Minibinder mutations against a bacterial aspartate kinase

The starting design is a 64-residue minibinder of helices, strands and loops, with no settled placement on its target, a bacterial aspartate kinase (possibly a single domain of it). Structures and changes in binding alike are computed predictions, and none has been measured.

Target sequence: MSGKIECGGLTRRENLVLVELRGFAPLAGHRRNVLKRFGDYAIPLCYLTVGWDADDAENLSICLSRADLERAEPLLAMLSTEIAPRRVVTWHPVTILTVYGPHFLERYGLANEFIATLADHRLTVLSICSSVNSVSFVVHERDVETTVHALSERFNWPD

Starting design: MIEELDRTVKTLDELGDVLDAFIDEVIAPADNPSDYRVSVDFDPDDGFQKVYLAPVSTSDLRRR

Folding the sequences together gives this model.
């Protein structure tokens, strides 16, 4: 059989902004305030991750459309004051690449194969999440074609 | 790996409730809280789609 791992598909969501609020006190009030501000400004979110770092500080990463970035700037300034993250980092343009796996649940090592492939090619992955049947990567838009090419060396998906 | 929570939420208040529950019930009491992440992917047509609960130990890939 083929030496490549079969996947269900690849999708791209382009022209996005990734905003990271890193290293703030892990209080429900802080994460709720972030959500409230985006809601008050009616800015749709495309992607969100929440986690804690090794110092038990909270990190929050958000993707929004680049078309909404100018509207988002004052709310980001307010959040920087209100929750006092150690860092606020903004990346654009970025793309979310999502690979749908045919059998992630049945072959628990597949997500690690995606991660290992990207690392072997020294590709910058700005954010990553996984589910039972998909893996999503946030990458610089300029790296999209290189990232897809690297993945295609080990994985196959229908066009 | 713990089965991921796959929920559709319609409002930011509902999203906040799910995030708070996951953080309080899974992340905060864990031996290694940094092993866990809650992720949300949004349907462009619907605004809010899925909340994923997943352990993450991909520090080499997370940020450079």
């Amino acid at each position: 059989m083929s030496g490549k791992i079969e996947c269900g598909g690849l999708t791209r969501r382009e022209n996005l902004v990734l905003v990271e609020l890193r290293g703030f006190a892990p209080l429900a009030g802080h994460r709720r305030n972030v959500l409230k501000r985006f809601g008050d400004y009616a800015i749709p979110l495309c992607y969100l991750t929440v986690g804690w770092d090794a110092d038990d500080a909270e990190n929050l990463s958000i993707c929004l459309s680049r078309a909404d970035l100018e509207r988002a700037e004052p709310l980001l300034a307010m959040l920087s004051t209100e929750i006092a993250p150690r860092r606020v980092v903004t990346w654009h343009p970025v793309t979310i690449l999502t690979v749908y796996g045919p059998h992630f649940l049945e072959r628990y090592g597949l997500a690690n194969e995606f991660i290992a492939t990207l690392a072997d090619h020294r590709l910058t992955v700005l954010s990553i999440c996984s589910s039972v049947n998909s893996v999503s990567f946030v990458v610089h838009e300029r790296d999209v074609e290189t990232t897809v090419h690297a993945l295609s060396e080990r994985f196959n998906w229908p066009d | 790996m713990i089965e991921e929570l796959d929920r559709t939420v319609k409002t930011l208040d509902e999203l906040g409730d799910v995030l708070d529950a996951f953080i309080d019930e899974v992340i905060a009491p864990a031996d290694n809280p940094s092993d866990y992440r809650v992720s949300v992917d949004f349907d462009p047509d619907d605004g809010f789609q899925k909340v994923y609960l997943a352990p993450v130990s991909t520090s080499d890939l997370r940020r450079r």

Each round mutates the current lead, initially the starting design, and is compared with it. Residues belong to the binder unless assigned to the target.

Round 1. With p.Leu15Asp, p.Tyr36Ala and p.Pro44Tyr, the binder is predicted to bind more weakly. The first mutation puts a charge in helix 1, and the others change side-chain size in strand 2. Neither design docks convincingly, so contacts offer no explanation.

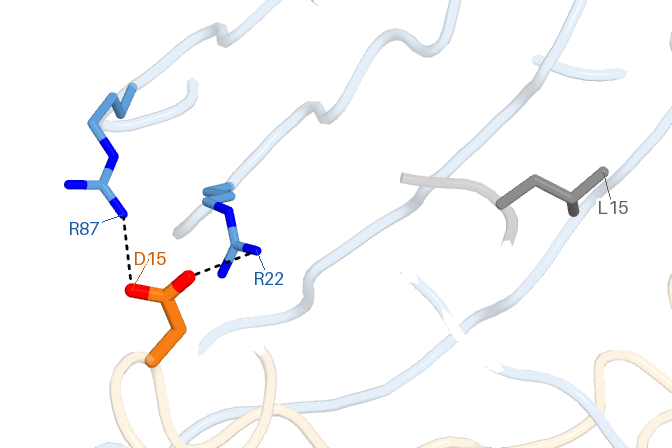
p.Leu15Asp near target Arg22 and Arg87, with the old binder overlaid on the new pose; close-ups show old side chains gray, new ones orange and target residues blue. Throughout, dashed lines are the polar contacts of just the one model drawn; the text follows the consensus of the predictions, so the two can differ.

Round 2. The pair p.Glu4Ser and p.Ser39Asn leaves predicted binding about the same. These polar replacements, in the N-terminal loop and strand 2, still give no reliable placement and are not kept.

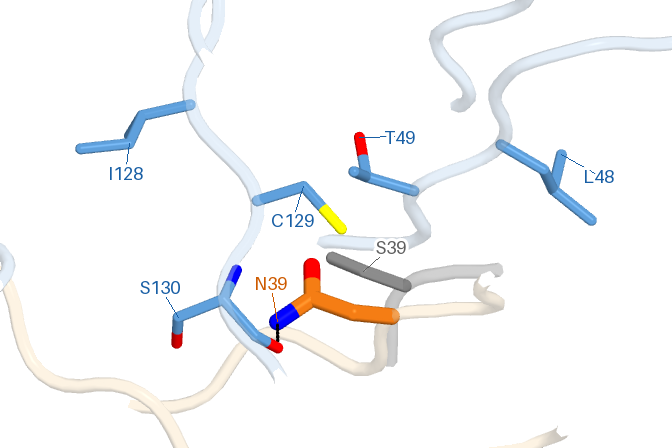
p.Ser39Asn with target Leu48, Thr49, Ile128 and Cys129.

Round 3. Combining p.Glu4Arg, p.Val40Leu and p.Asp41Leu gives a design predicted to bind more weakly. The loop charge is reversed and strand 2 becomes more hydrophobic, but without a dependable pose the cause is unclear.

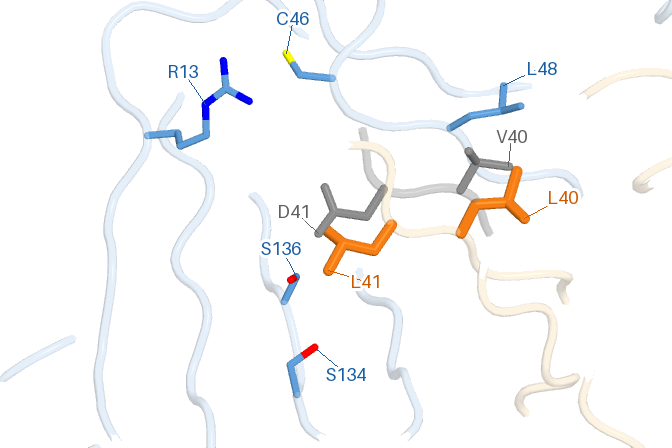
p.Val40Leu and p.Asp41Leu with target Arg13, Cys46 and Leu48.

Round 4. After p.Leu15Ile, p.Tyr36Glu and p.Arg63Lys, the last in the C-terminal tail, weaker binding is predicted. Placement remains uncertain. Leu15 and Tyr36 change together, as in round 1, so their effects cannot be separated.

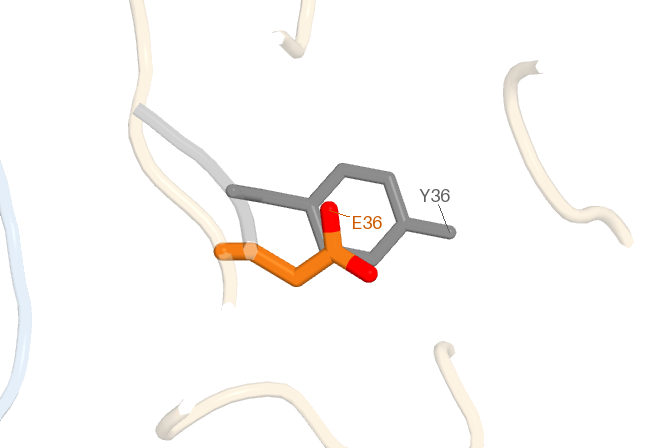
p.Tyr36Glu, with no target residue near enough to draw.

Round 5. The design carrying p.Phe42Ile and p.Asp60Glu is predicted to bind more tightly and becomes the current lead. A defined pose appears. In strand 2, Ile42 packs against target Leu45 and Cys46, and its backbone hydrogen-bonds to target Arg13 and the target Cys46 backbone. Glu60, in helix 2, makes no lasting contact. Beta-branched isoleucine favors strands and may help this one pair with the target, though it is not tested alone.

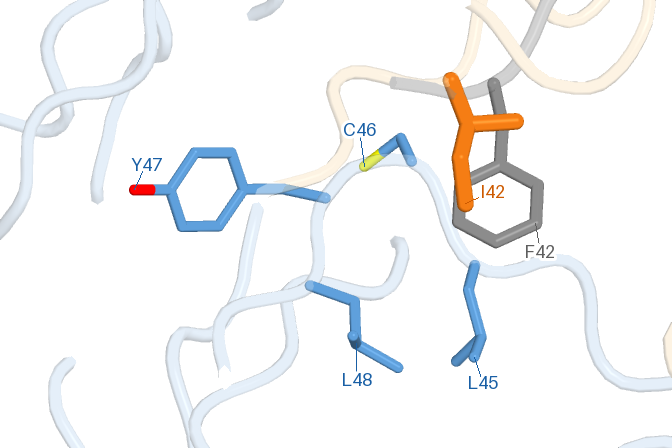
p.Phe42Ile with target Leu45, Cys46, Tyr47 and Leu48.

Round 6. With p.Gly16Lys, p.Leu19Val and p.Arg63Val, predicted binding weakens. In the current lead's helix 1, the Gly16 backbone hydrogen-bonds to target Arg32 and Leu19 rests on target Leu48 and Val50; Arg63 has no stable partner. The variant loses its defined pose, perhaps because lysine crowds a like-charged arginine or valine shortens a hydrophobic contact.

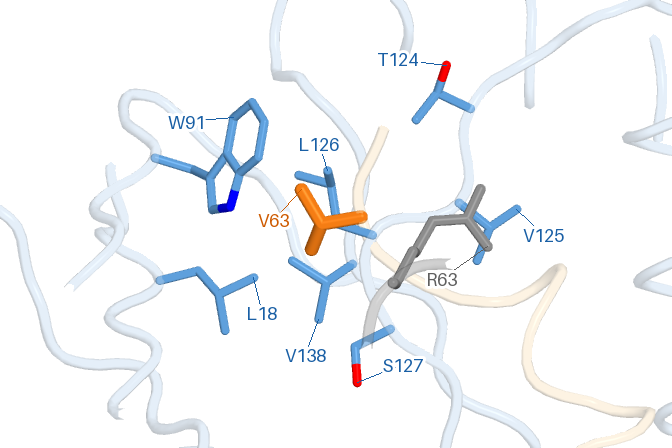
p.Arg63Val, with the variant overlaid on the earlier pose, near target Trp91, Val125 and Leu126.

Round 7. Mutations p.Ile23Asp and p.Ser34Ala yield a design expected to bind more weakly. Ile23, in helix 1, lies against target Arg31 and Trp52, and loop residue Ser34 touches target Asp53. The variant no longer docks reliably. Burying a carboxylate against tryptophan is a plausible cost, although the loop mutation may contribute.

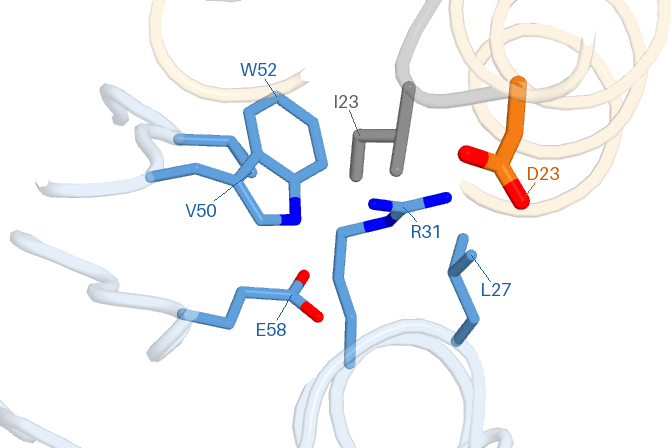
p.Ile23Asp with target Arg31, Val50 and Trp52.

Round 8. Together, p.Asn32Asp, p.Arg37Gln and p.Asp45Val make little difference to predicted binding. In strand 2, Arg37 only grazes target Thr49, Val50, Gly51 and Ser127, whereas Gln37 packs against target Thr49 and hydrogen-bonds to the target Ile128 backbone. Positions 32 (loop) and 45 (strand 2) stay unengaged. The closer fit brings no net gain, and the current lead stands.

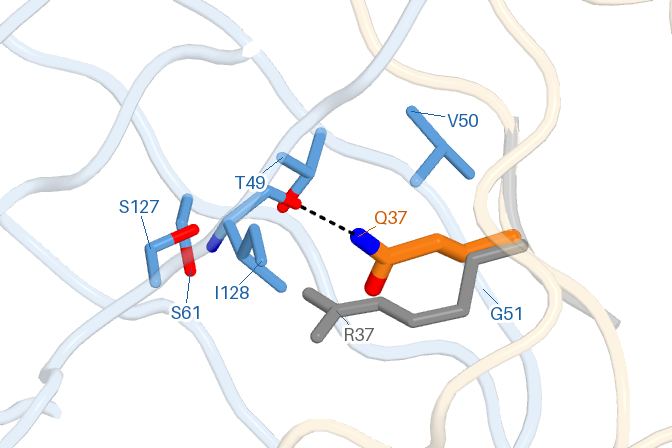
p.Arg37Gln with target Thr49, Val50, Ser127 and Ile128.

Round 9. For p.Val40Tyr and p.Ser57Thr, predicted binding is essentially unchanged, and neither is kept. Like valine, Tyr40 pairs its backbone with target Leu48 and packs against it, suggesting that this strand position has room for a ring but little use for one. Position 57, in strand 3, has no steady contact either way, while Ser39 gains one with target Thr49.

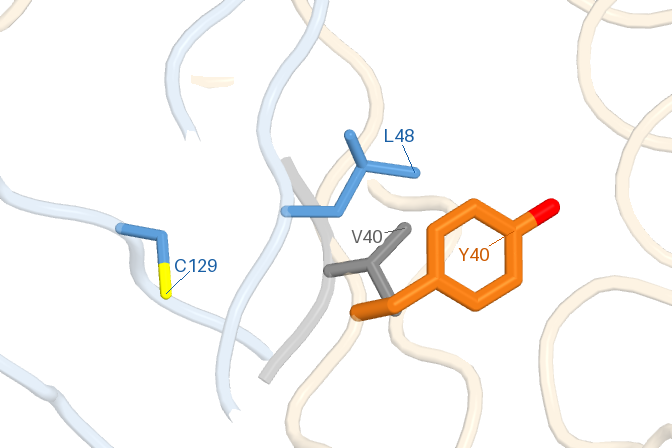
p.Val40Tyr with target Leu48 and Cys129.

Round 10. The mutations p.Glu60Gln and p.Arg63Ala leave the binder predicted to bind about as tightly as before. Gln60 hydrogen-bonds to target Asn112 where glutamate had no regular partner, and position 63 remains free. An exposed hydrogen bond may do little more than replace one with water. Both are dropped.

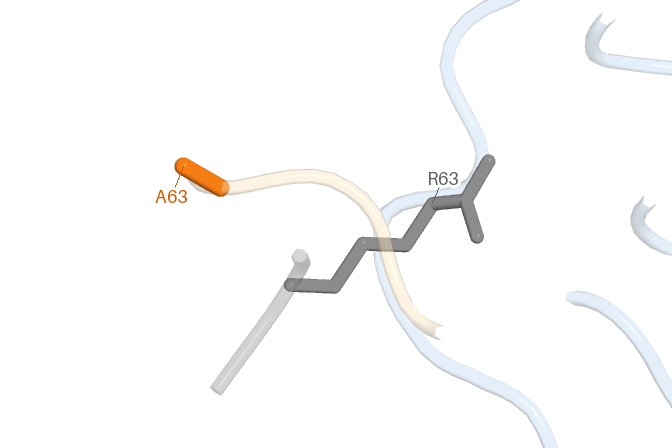
p.Arg63Ala, with the old binder overlaid on the new pose and no target residue near enough to draw.

Round 11. With p.Asp17Glu, p.Ile27Leu and p.Pro33Ile, the design is predicted to bind more tightly and takes over as the current lead. In helix 1, position 17 trades a salt bridge with target Arg32 for packing against it. Leu27 in that helix and Ile33 in the following loop both contact target Trp52, as their predecessors did. The pose shifts: Leu12 settles against target Leu35, Phe38 and Gly39, while Leu19 leaves target Leu48, and the Asp13 and Gly16 backbones lose their bonds to target Arg32. Better hydrophobic seating of the helix may explain the gain.

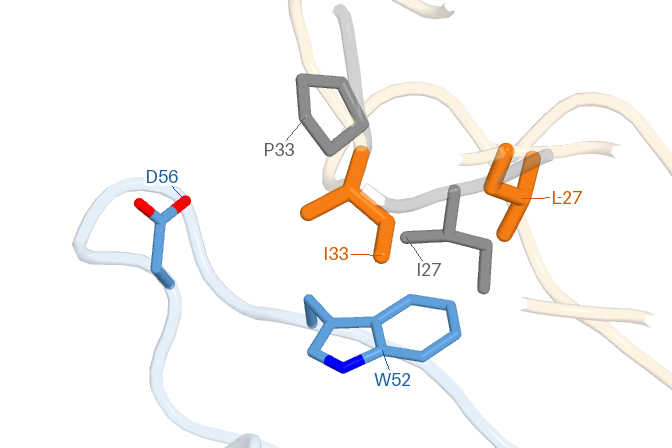
p.Pro33Ile and p.Ile27Leu with target Trp52 and Asp56, the old binder overlaid on the new pose.

Round 12. Tighter binding is predicted for p.Arg37Gln with p.Leu53Ile, and both are carried forward. Gln37 keeps arginine's packing against target Thr49 but swaps a hydrogen bond to that residue for one to the target Ile128 backbone. Position 53, in strand 3, stays out of contact. As the pose shifts, Glu4 reaches target Ser131 and Val132, Asp41 forms a salt bridge with target Arg13, and Val38 leaves target Trp52. Gln37 made the same bond in round 8 without net benefit, so the surrounding mutations probably matter.

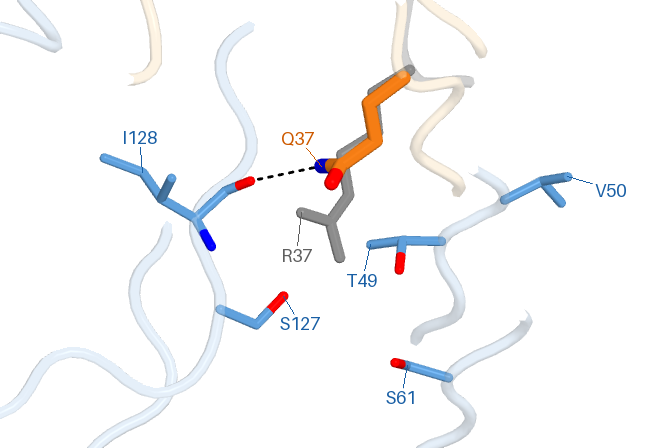
p.Arg37Gln with target Thr49, Ser61, Ser127 and Ile128.

Round 13. Adding p.Ser34Arg and p.Gln49Leu gives a variant predicted to bind more weakly. Where serine touched target Asp53, Arg34 lies against target Trp52 and Ala54 and forms a salt bridge with target Asp56. Position 49, in strand 3, remains unengaged. Asp20 gains contact with target Arg32, but Asp13 loses its salt bridge to it, and Glu4 loses target Ser131 and its backbone bond to target Val132. Those losses may outweigh the gains.

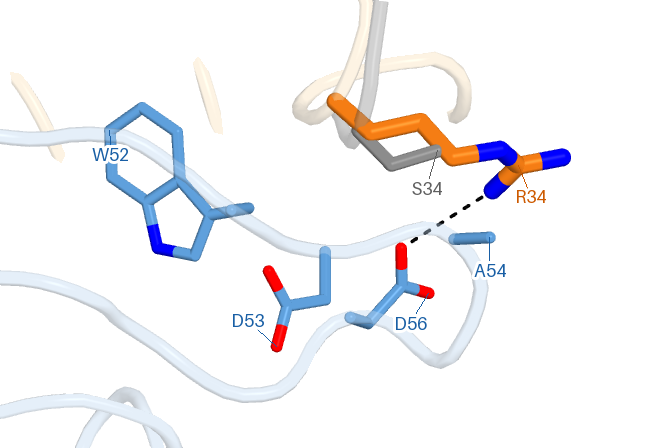
p.Ser34Arg with target Trp52, Asp53, Ala54 and Asp56.

Round 14. With p.Glu4Asp and p.Leu15Ile, the binder is predicted to bind far more weakly. In the current lead, Glu4 packs against target Ser131 and Val132 and hydrogen-bonds to the latter's backbone, while Leu15 contacts target Leu35. The variant has no reliable pose. Aspartate may be too short to reach, and isoleucine suits a helix less well than leucine; either could be responsible.

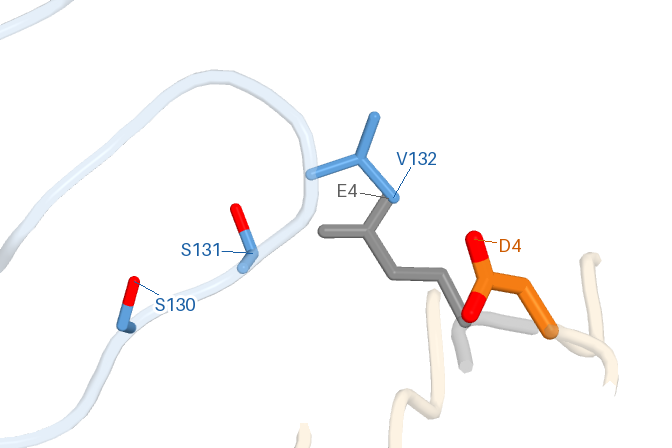
p.Glu4Asp with target Ser130, Ser131 and Val132.

Round 15. The trio p.Ser34Arg, p.Asp41Ile and p.Arg62Gly leaves predicted binding roughly level and is not retained. Arg34 again trades target Asp53 for a salt bridge with target Asp56. Ile41 merely brushes target Cys46, Tyr47 and Ser136, while Asp43 takes over the salt bridge to target Arg13. In helix 2, previously unengaged position 62 now skims target Asn112. Asp13 gains target Lys36 and Val38 regains target Trp52, but Leu15 leaves target Leu35. The exchanges appear to balance.

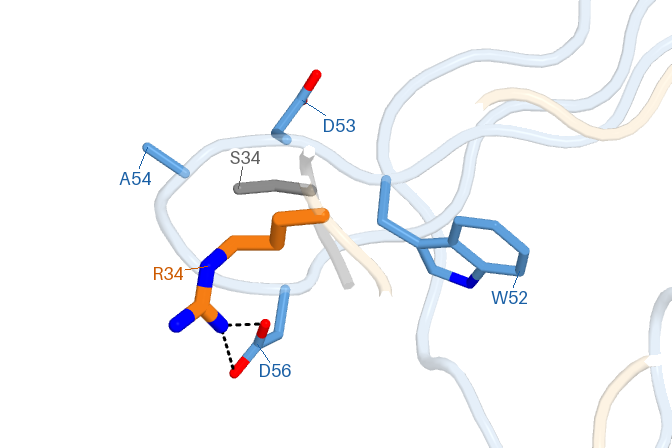
p.Ser34Arg with target Trp52, Asp53, Ala54 and Asp56.

Round 16. Predicted binding is weaker with p.Ile33Phe and p.Ser39Phe. Phe33 keeps the contact with target Trp52, Phe39 adds target Tyr47 to serine's contact with target Cys129, and Asp13 gains target Lys36. The contacts do not explain the decline, though the rings may be too bulky.

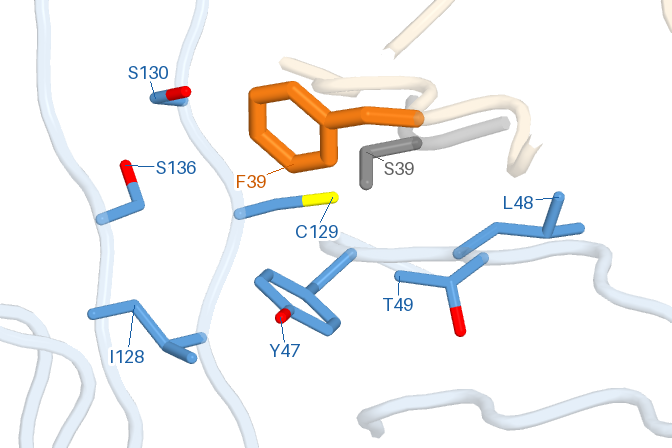
p.Ser39Phe with target Tyr47, Ile128 and Cys129.

Round 17. The design with p.Asp41Ile and p.Thr58Lys is predicted to bind more tightly and becomes the current lead. Ile41 packs against target Tyr47 and Cys129, a fitting surface for a nonpolar side chain, and Asp43 inherits the salt bridge to target Arg13. In helix 2, Lys58 hydrogen-bonds to the target Trp52 backbone, where threonine had no stable contact. Val38 regains target Trp52 and the Pro55 backbone bonds to target Tyr108, while Leu15 and Leu61 leave target Leu35 and Ile128, respectively. Ile41 gave no net gain in round 15, so it cannot be credited alone.

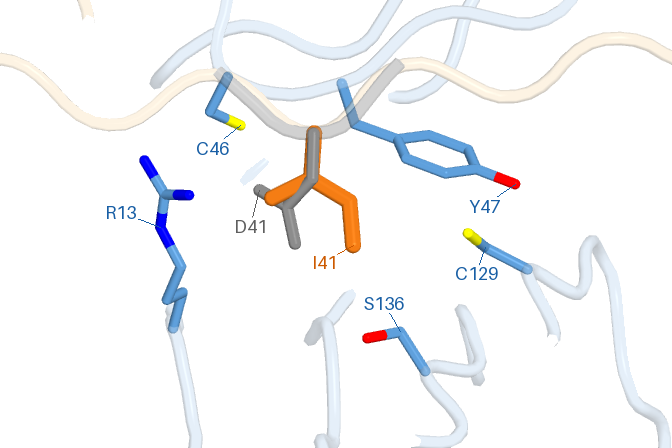
p.Asp41Ile with target Arg13, Tyr47 and Cys129.

The best design overall is that of round 17, combining the mutations of rounds 5, 11, 12 and 17. It is predicted to bind far more tightly than the start, with a confidently modelled interface.

Final design: MIEELDRTVKTLDELGEVLDAFIDEVLAPADNISDYQVSVIIDPDDGFQKVYIAPVSKSELRRR

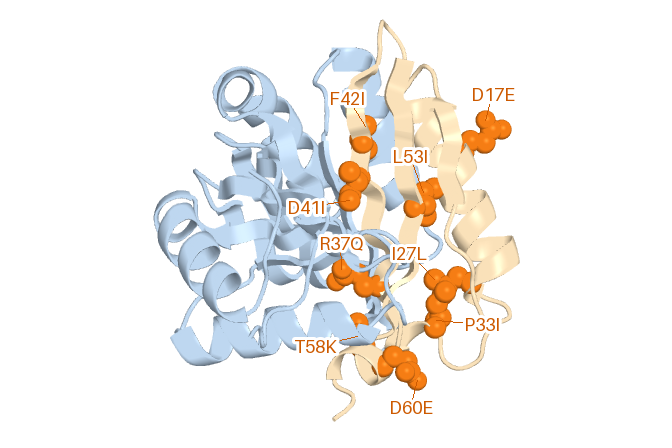
The final complex, with the target pale blue, the binder pale orange and side chains differing from the start as orange spheres.

The predictions favor a binder strand that pairs with the target's own: Val38, Val40 and Ile42 make backbone bonds to target Val50, Leu48 and Cys46. Isoleucine suits positions 41 and 42, while polar Gln37 and Ser39 reach the target Ile128 backbone. Aliphatic side chains cover the hydrophobic patches, with Leu12 against target Leu35 and Phe38, and Ile23, Leu27 and Ile33 around target Trp52.

Acidic residues meet the target's arginines: Asp13 pairs with target Arg32, Asp20 with target Arg31 and Arg32, and Asp43 with target Arg13. Glu4 and Lys58 offer long side chains that reach the target backbone at Val132 and Trp52.

The predictions argue against shortening Glu4, replacing Leu15, putting lysine at 16 or valine at 19, making 23 acidic, and placing aromatic rings at 33 and 39. Each of these was tried only alongside other mutations, so the cautions apply most firmly to those combinations.